User: The target is a Sel1 repeat family protein from unclassified Anderseniella.

Target sequence: MTSVVIASLMAIPLTVATGGADRAQHPYFLQSATQTNKPVGISQRFKRAQEGDAASQLVVGMKYLELQNYDQALHWFEKSAAQGNVEAQMYLGDAYARGRGVSIDFVKAHMWLSLAAAKGGDEAKNRFQYLLSKMTPGQIAKAQRVADDCASRK

Starting minibinder: MLSKEEIRKKLNEEDLTEDEKFLIIQALVAKAPSKEGASRVLEAAVEGVDLDEEMKEGLREELEKLK

Backbone model:
Amino acid sequence: MTSVVIASLMAIPLTVATGGADRAQHPYFLQSATQTNKPVGISQRFKRAQEGDAASQLVVGMKYLELQNYDQALHWFEKSAAQGNVEAQMYLGDAYARGRGVSIDFVKAHMWLSLAAAKGGDEAKNRFQYLLSKMTPGQIAKAQRVADDCASRK
Amino acid sequence: MLSKEEIRKKLNEEDLTEDEKFLIIQALVAKAPSKEGASRVLEAAVEGVDLDEEMKEGLREELEKLK
């Protein structure tokens, strides 16, 4: 049964896809939407994301995820994750592991989740270990070779 | 690519918040195959989608950059 892990990682209520004032039930969305010293509308958040702000890119990606627009969510998570945002790296790794907005790619999932696990807390490490438990030894070896090649290019 | 009328109808008929409409518009702009297609989306949004004025001003700025 894989549904518990998927719900935990993605936390997307199906009813959001039909629109409405259905409040976000995702912990990150609620915290991002309500945790501010001043109100920040989505248009301003989007502009900051376009300007390269990693936290805003994560927020915009999470809002697209809530809309079940996986292509756009992944686009913004990629930008945020490339800047080292751990939450975006976890979402990207999960997306590649499940084929949400992209074809399944366990090598890319391994790459993003290993980066998240290196800097993140227990959740990021647990997600990485879960991914490893679902990969074959050959897939893990390939993922490690790709990681080694990327590191040597630095 | 949707026509302006299809864009307005889809966004105004759905039970969507202004934030959701804004994000969908930006997604359509990003997926547009040409500057002409992106301009069509922005024009439809400014002219007929129920958005607050700050959002519309930002979309007008984007539209001007495409010209």
């Amino acid at each position: 049964m894989t549904s518990v892990v998927i719900a935990s990682l993605m936390a997307i209520p199906l009813t959001v896809a039909t629109g409405g004032a259905d409040r976000a039930q995702h912990p990150y969305f609620l915290q991002s939407a309500t945790q501010t010293n001043k109100p920040v509308g989505i248009s301003q958040r989007f502009k900051r994301a376009q300007e390269g702000d990693a936290a805003s890119q994560l927020v915009v990606g999470m809002k697209y995820l809530e809309l079940q627009n996986y292509d756009q969510a992944l686009h913004w998570f990629e930008k945020s994750a490339a800047q080292g945002n751990v939450e975006a790296q976890m979402y990207l790794g999960d997306a590649y592991a499940r084929g949400r907005g992209v074809s399944i790619d366990f090598v890319k999932a391994h790459m993003w989740l290993s980066l998240a696990a290196a800097k993140g807390g227990d959740e990021a490490k647990n997600r990485f270990q879960y991914l490893l438990s679902k990969m074959t030894p050959g897939q893990i070896a390939k993922a490690q070779r790709v990681a080694d090649d990327c590191a040597s290019r630095k | 690519m949707l026509s302006k009328e299809e864009i307005r109808k889809k966004l105004n008929e759905e039970d969507l918040t202004e934030d959701e409409k804004f994000l969908i518009i930006q997604a359509l702009v990003a997926k547009a195959p040409s500057k002409e297609g992106a301009s069509r989306v922005l024009e439809a949004a400014v002219e007929g989608v129920d958005l607050d004025e700050e959002m519309k001003e930002g979309l007008r700025e984007e539209l001007e950059k495409l010209k």

Advisor: All structures and outcomes here come from predictions, with no measured affinities behind them.

User: Round 1 gives the binder threonine in place of Ser3, valine in place of Ile24 and arginine in place of Gln26. Only Gln26 steadily touches the target, at Phe46. What happens?

Advisor: Computed binding goes down, so the starting design remains the template for further changes. Arg26 still meets target Phe46, but the binder shifts. A charge may suit that aromatic surface poorly.

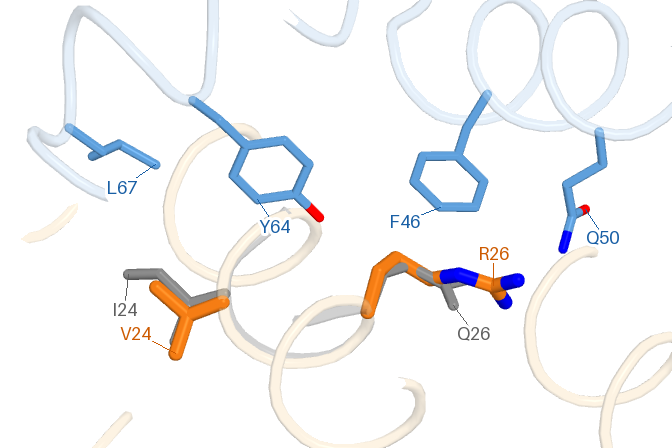
Binder Arg26 and Val24 are shown near target Phe46 and Tyr64, with old side chains gray, new ones orange and target residues blue. These views use one predicted model apiece and draw its polar contacts as dashes; some don't hold up in repeat predictions, and the text doesn't count them.

User: Round 2 puts lysine in place of Leu28, glutamine in place of Met55 and phenylalanine in place of Gly58. Only Met55 reaches the target, grazing Ile42 and Ser43.

Advisor: Computed binding goes up, and this becomes the template. From the binder's fourth helix, Phe58 lies against target Ser43, Phe46 and Lys47, while Gln55 meets target Ile42. Lys28 makes no lasting contact. The ring probably covers surface that glycine leaves bare, though its effect is not isolated.

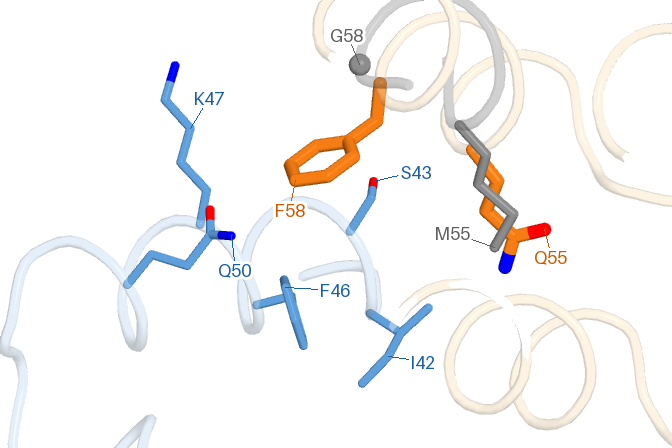
Binder Phe58 and Gln55 appear with target Ile42, Ser43, Phe46 and Lys47.

User: Round 3 tries isoleucine in place of Leu23, leucine in place of Ala27 and serine in place of Phe58. Leu23 nestles among target Ile42, Phe46, Lys63, Tyr64 and Leu67, its backbone hydrogen-bonded to Tyr64. Ala27 touches target Gln72, and Phe58 covers its new patch.

Advisor: This is far inferior by the score, with no reliable placement of the binder. Losing the ring while reshaping two snug side chains may spoil the fit.

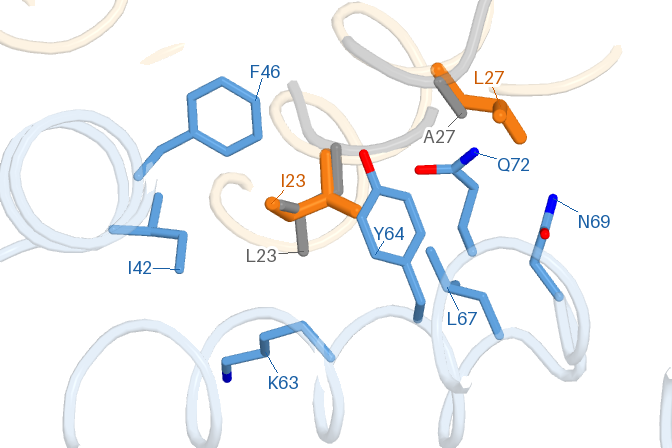
Binder Ile23 and Leu27 are drawn with target Tyr64, Leu67 and Gln72.

User: Round 4 has glutamine in place of Asp19, tyrosine in place of Glu20 and aspartate in place of Phe58. These touch target Ile42, Leu67 and the Phe46 patch, respectively.

Advisor: Computed binding drops sharply, and the binder's position is uncertain. The missing ring is again a plausible cause.

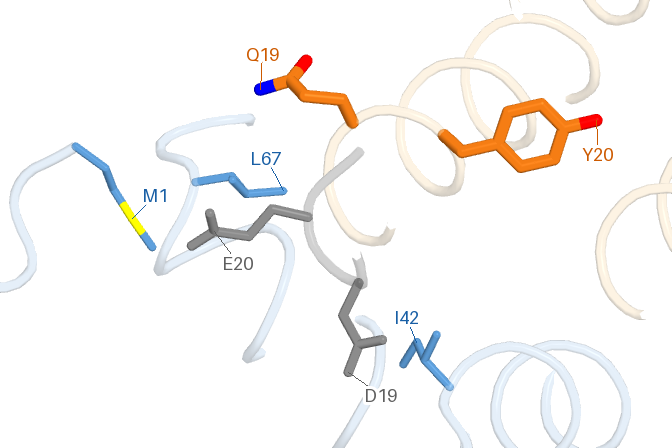
Binder Tyr20 and Gln19 are overlaid on the template's pose beside target Ile42 and Leu67.

User: What about round 5, with histidine in place of Leu23, methionine in place of Gln55 and arginine in place of Phe58? Leu23 and Gln55 share target Ile42, while Leu23 and Phe58 share target Phe46.

Advisor: These changes are predicted to impair binding severely. No dependable arrangement emerges, perhaps because polar groups replace two hydrophobic anchors.

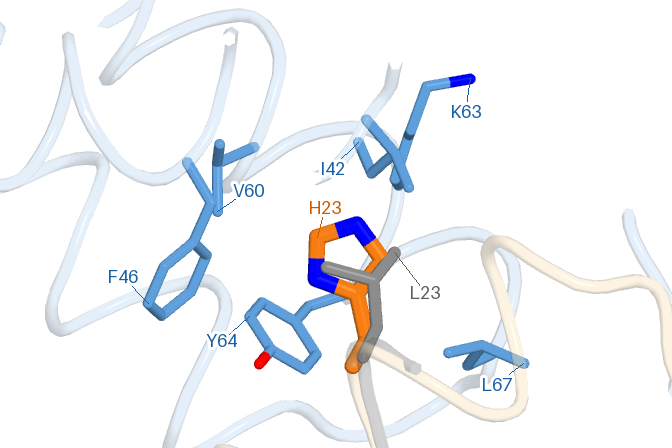
Binder His23 is overlaid on the template's pose among target Ile42, Phe46, Tyr64 and Leu67.

User: Round 6 brings isoleucine in place of Glu20, valine in place of Phe22 and tyrosine in place of Lys31. Glu20 touches target Leu67, Phe22 covers target Ile42, Ser43 and Phe46, and Lys31 forms a salt bridge with target Asp71.

Advisor: The variant is far inferior by the score, and its contacts cannot be trusted. Valine probably covers less surface than the ring, and tyrosine cannot supply the bridge's positive charge.

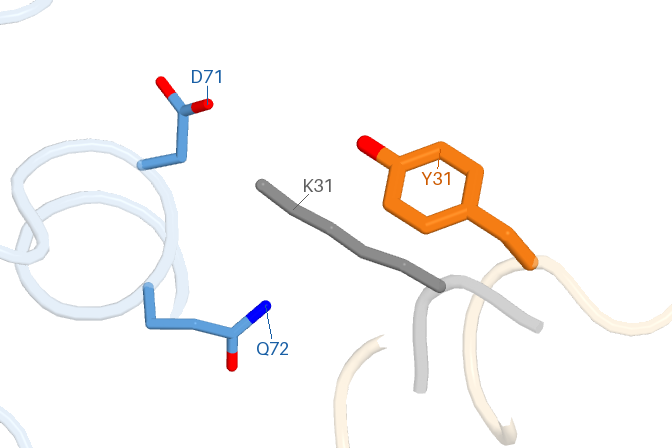
Binder Tyr31 is overlaid on the template's pose near target Asp71 and Gln72.

User: Round 7 uses alanine in place of Glu20, arginine in place of Ile24 and aspartate in place of Phe58. Glu20 rests on target Leu67, Ile24 grazes it, and Phe58 spans target Ser43, Phe46 and Lys47.

Advisor: Computed binding falls steeply. The binder shifts, with Ala20 still on target Leu67 and Arg24 lacking a steady partner. Asp58 hydrogen-bonds to target Ser43, which Gln55 also meets, and binder Glu61 pairs with target Lys47. These polar gains apparently cannot replace aromatic packing.

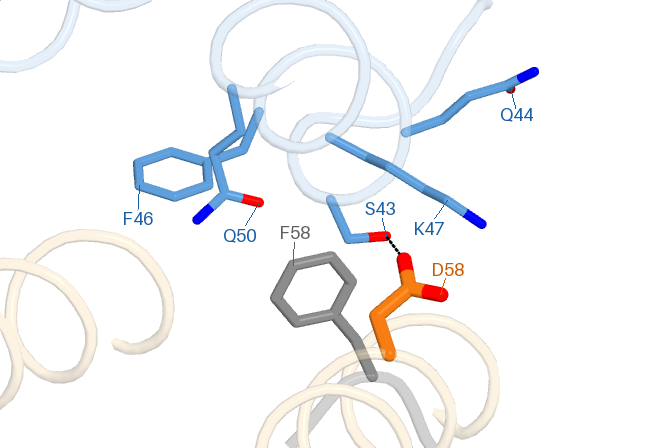
Binder Asp58 appears with target Ser43, Phe46 and Lys47.

User: Round 8 puts lysine in place of both Leu16 and Glu18, and methionine in place of Gln26. Only Gln26 has a steady partner, target Phe46.

Advisor: The combination is predicted to improve binding and becomes the template. Met26 keeps that partner, Lys16 brushes target Leu67, and Lys18 makes no lasting contact. Flexible, nonpolar methionine plausibly suits the ring better than an amide, although the lysines may contribute.

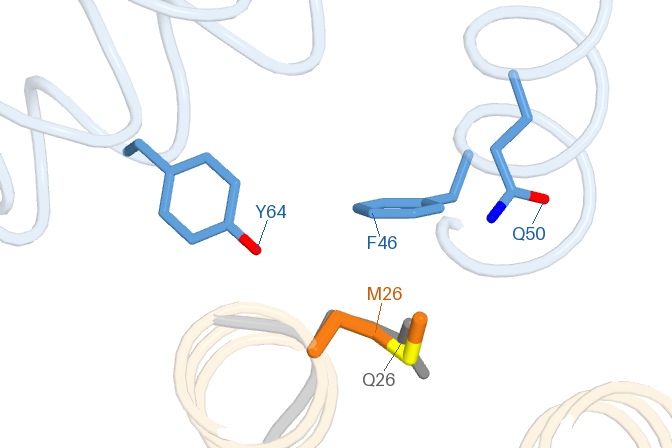
Binder Met26 is shown with target Phe46, Gln50 and Tyr64.

User: Round 9 has glycine in place of both Leu11 and Asp15, and glutamine in place of Glu20. Only Glu20 contacts the target, at Leu67.

Advisor: Computed binding is essentially unchanged, and the template stays. Gln20 keeps the contact and the glycines add none, suggesting that position 20 does not need its charge.

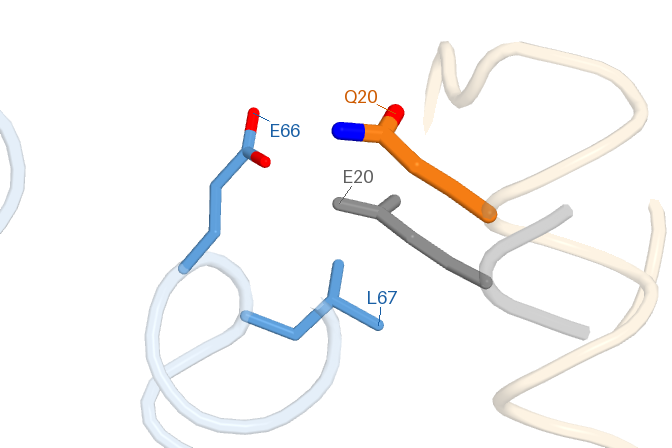
Binder Gln20 is drawn beside target Glu66 and Leu67.

User: Round 10 tries tryptophan in place of Phe22, arginine in place of Met26 and lysine in place of Phe58. All three originals touch target Phe46.

Advisor: Computed binding goes far down, leaving no credible placement. Two charges and a bulkier ring probably disrupt the nonpolar cluster around that residue.

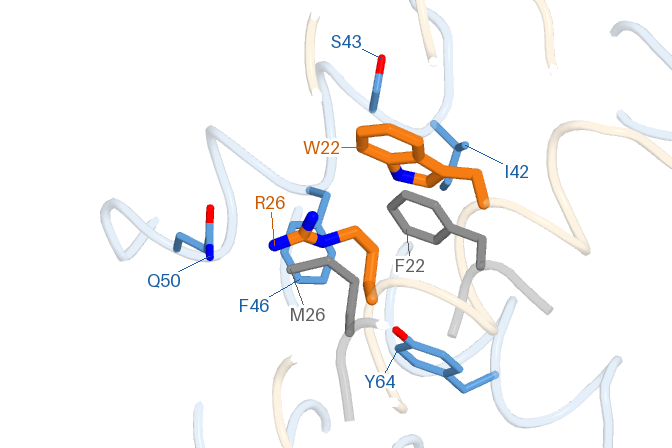
Binder Trp22 and Arg26 appear with target Ile42, Ser43 and Phe46.

User: Round 11 combines tryptophan in place of Phe22, methionine in place of Glu54 and glycine in place of Lys65. Phe22 covers target Ile42, Ser43 and Phe46. Glu54 skims target Ser43 and Gln44, and Lys65 skims target Gln50.

Advisor: It is inferior by the score. Trp22 keeps the same partners, Met54 leans on target Gln44, and Gly65 loses touch. The contacts do not clearly explain the decline.

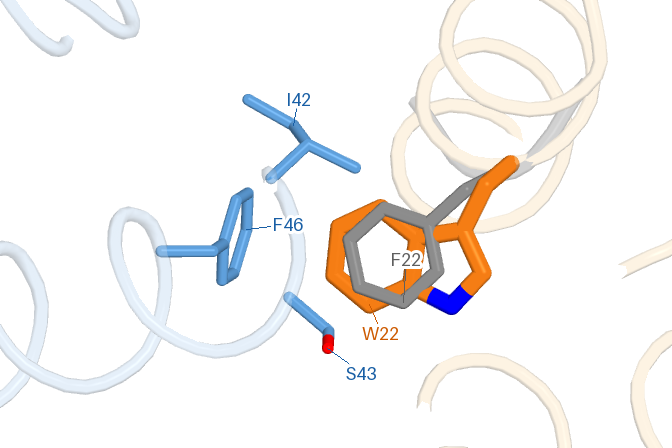
Binder Trp22 is shown against target Ile42, Ser43 and Phe46.

User: Round 12 puts methionine in place of both Asp19 and Glu20, and asparagine in place of Gln55. The acids touch target Ile42 and Leu67, respectively, while Gln55 now only grazes target Ile42 and Ser43.

Advisor: This is predicted to impair binding greatly. With the binder's position unresolved, the cause is unclear.

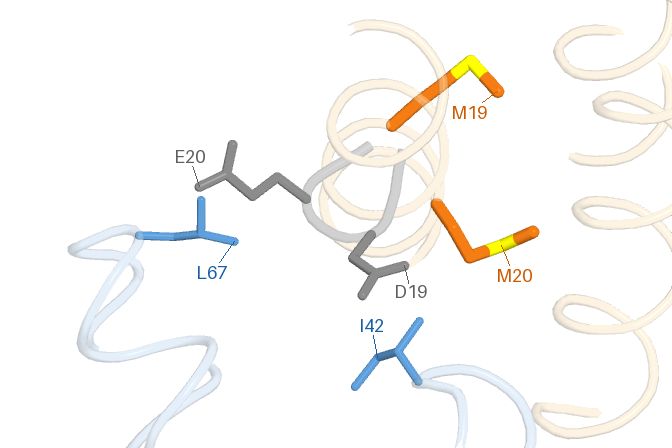
Binder Met19 and Met20 are overlaid on the template's pose near target Ile42 and Leu67.

User: Round 13 brings glutamate in place of Asp19, asparagine in place of Lys31 and threonine in place of Glu54. Asp19 touches target Ile42, Lys31 pairs with target Asp71, and Glu54 skims target Ser43 and Gln44.

Advisor: Computed binding holds about level, so the template is kept. Glu19 retains its contact and adds a salt bridge to target Lys63. Asn31 loses its bridge and brushes target Gln72, while Thr54 grazes target Ser43. One bridge may offset the other.

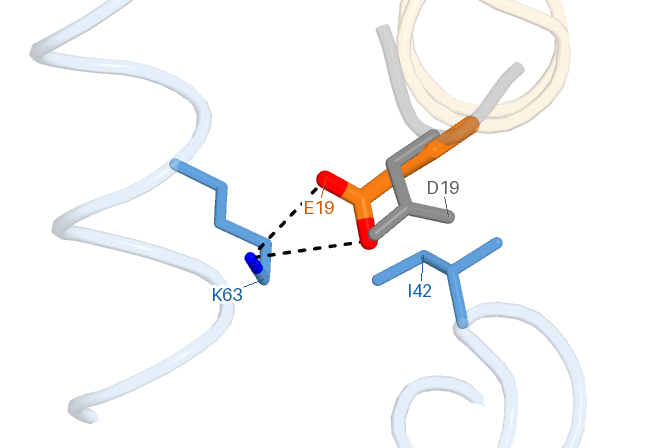
Binder Glu19 appears with target Ile42 and Lys63.

User: Round 14 has methionine in place of Leu23, alanine in place of Met26 and isoleucine in place of Glu54. Leu23 sits between target Ile42 and Tyr64, Met26 meets target Phe46, and Glu54 makes only glancing contact.

Advisor: The result is far inferior by the score. Met23 keeps leucine's contacts and adds target Val60, Ala26 still meets target Phe46, and Ile54 grazes target Ser43. These contacts hardly explain the loss, though alanine may bury less of the ring.

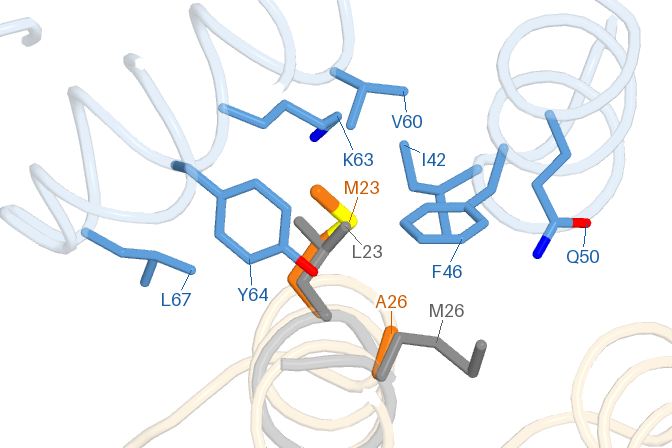
Binder Met23 and Ala26 are drawn with target Phe46, Val60 and Tyr64.

User: Round 15 uses tryptophan in place of Phe22, alanine in place of Leu23 and glutamine in place of Glu43. The first two share target Ile42 and Phe46, while binder Glu43 has no steady partner.

Advisor: Computed binding goes down heavily. Trp22 keeps its partners and Gln43 gains none, but Ala23 retains only target Tyr64, including the backbone hydrogen bond. Binder Ala27 loses target Gln72, and binder Glu20 approaches the like-charged target Glu66. Round 11 also has tryptophan and loses less, which points toward the missing leucine.

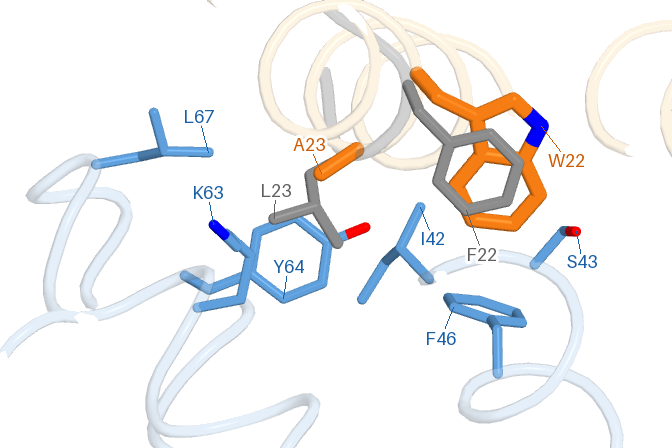
Binder Ala23 and Trp22 appear with target Ile42, Phe46, Tyr64 and Leu67.

User: Round 16 tries phenylalanine in place of Glu20, and leucine in place of both Phe22 and Ala27. Glu20 touches target Leu67, Phe22 the target's Phe46 patch, and Ala27 target Tyr64 and Gln72.

Advisor: The set is predicted to impair binding badly, and no convincing complex forms. Leucine may be too small at 22 and too bulky at 27.

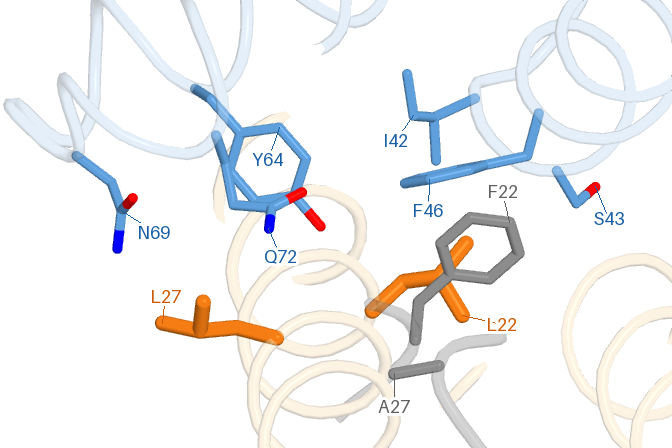
Binder Leu22 and Leu27 are shown with target Phe46, Tyr64 and Gln72.

User: Round 17 puts glutamate in place of Lys18, lysine in place of Met26 and glutamine in place of Phe58. Lys18 has no steady partner, while the others share target Phe46.

Advisor: Computed binding goes down. Glu18 stays unengaged, and Lys26 still touches target Phe46. Gln58 meets target Ser43 and hydrogen-bonds to its backbone, but misses target Phe46 and Lys47. Reduced nonpolar coverage is a likely cause.

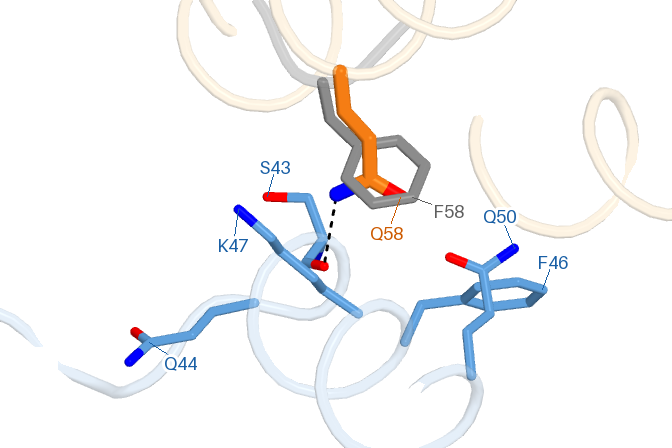
Binder Gln58 is drawn with target Ser43, Phe46 and Lys47.

User: Round 18 has leucine in place of Asp19, isoleucine in place of Phe22 and tyrosine in place of Met26. Asp19 touches target Ile42, Met26 target Phe46, and Phe22 both.

Advisor: It is far inferior by the score, with no trustworthy placement. Removing one ring and adding another nearby may distort the fit.

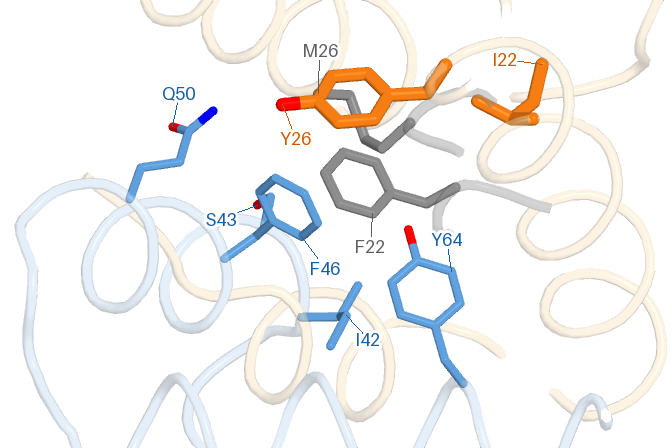
Binder Ile22 and Tyr26 are overlaid on the template's pose beside target Ile42, Phe46 and Tyr64.

User: Which design comes out best?

Advisor: The round 8 template, whose predicted interface is confident and far superior to the start by the score. It carries Lys28, Gln55 and Phe58 from round 2, plus Lys16, Lys18 and Met26.

Final sequence: MLSKEEIRKKLNEEDKTKDEKFLIIMAKVAKAPSKEGASRVLEAAVEGVDLDEEQKEFLREELEKLK

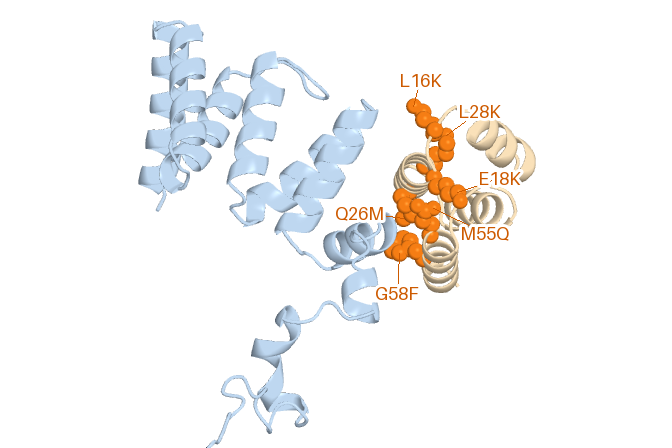
The whole complex shows the target in pale blue and the binder in pale orange, with side chains that differ from the start as orange spheres.

User: What does this target want from a binder?

Advisor: The predictions favor a fitted nonpolar cluster around target Ile42, Phe46 and Tyr64. The binder supplies phenylalanines at 22 and 58, leucine at 23 and methionine at 26, with a small alanine at 27 beside target Tyr64 and Gln72.

The rim looks more tolerant of polar alternatives: aspartate or glutamate at binder position 19, glutamate or glutamine at 20, and a salt bridge from either binder Lys31 to target Asp71 or binder Glu19 to target Lys63.

The predictions disfavor polar or charged residues at 58, positive charges at 26, replacing Phe22 or Leu23, enlarging Ala27, and bulky hydrophobic residues at 19 or 20. Because the changes come in groups, each of these preferences remains an inference.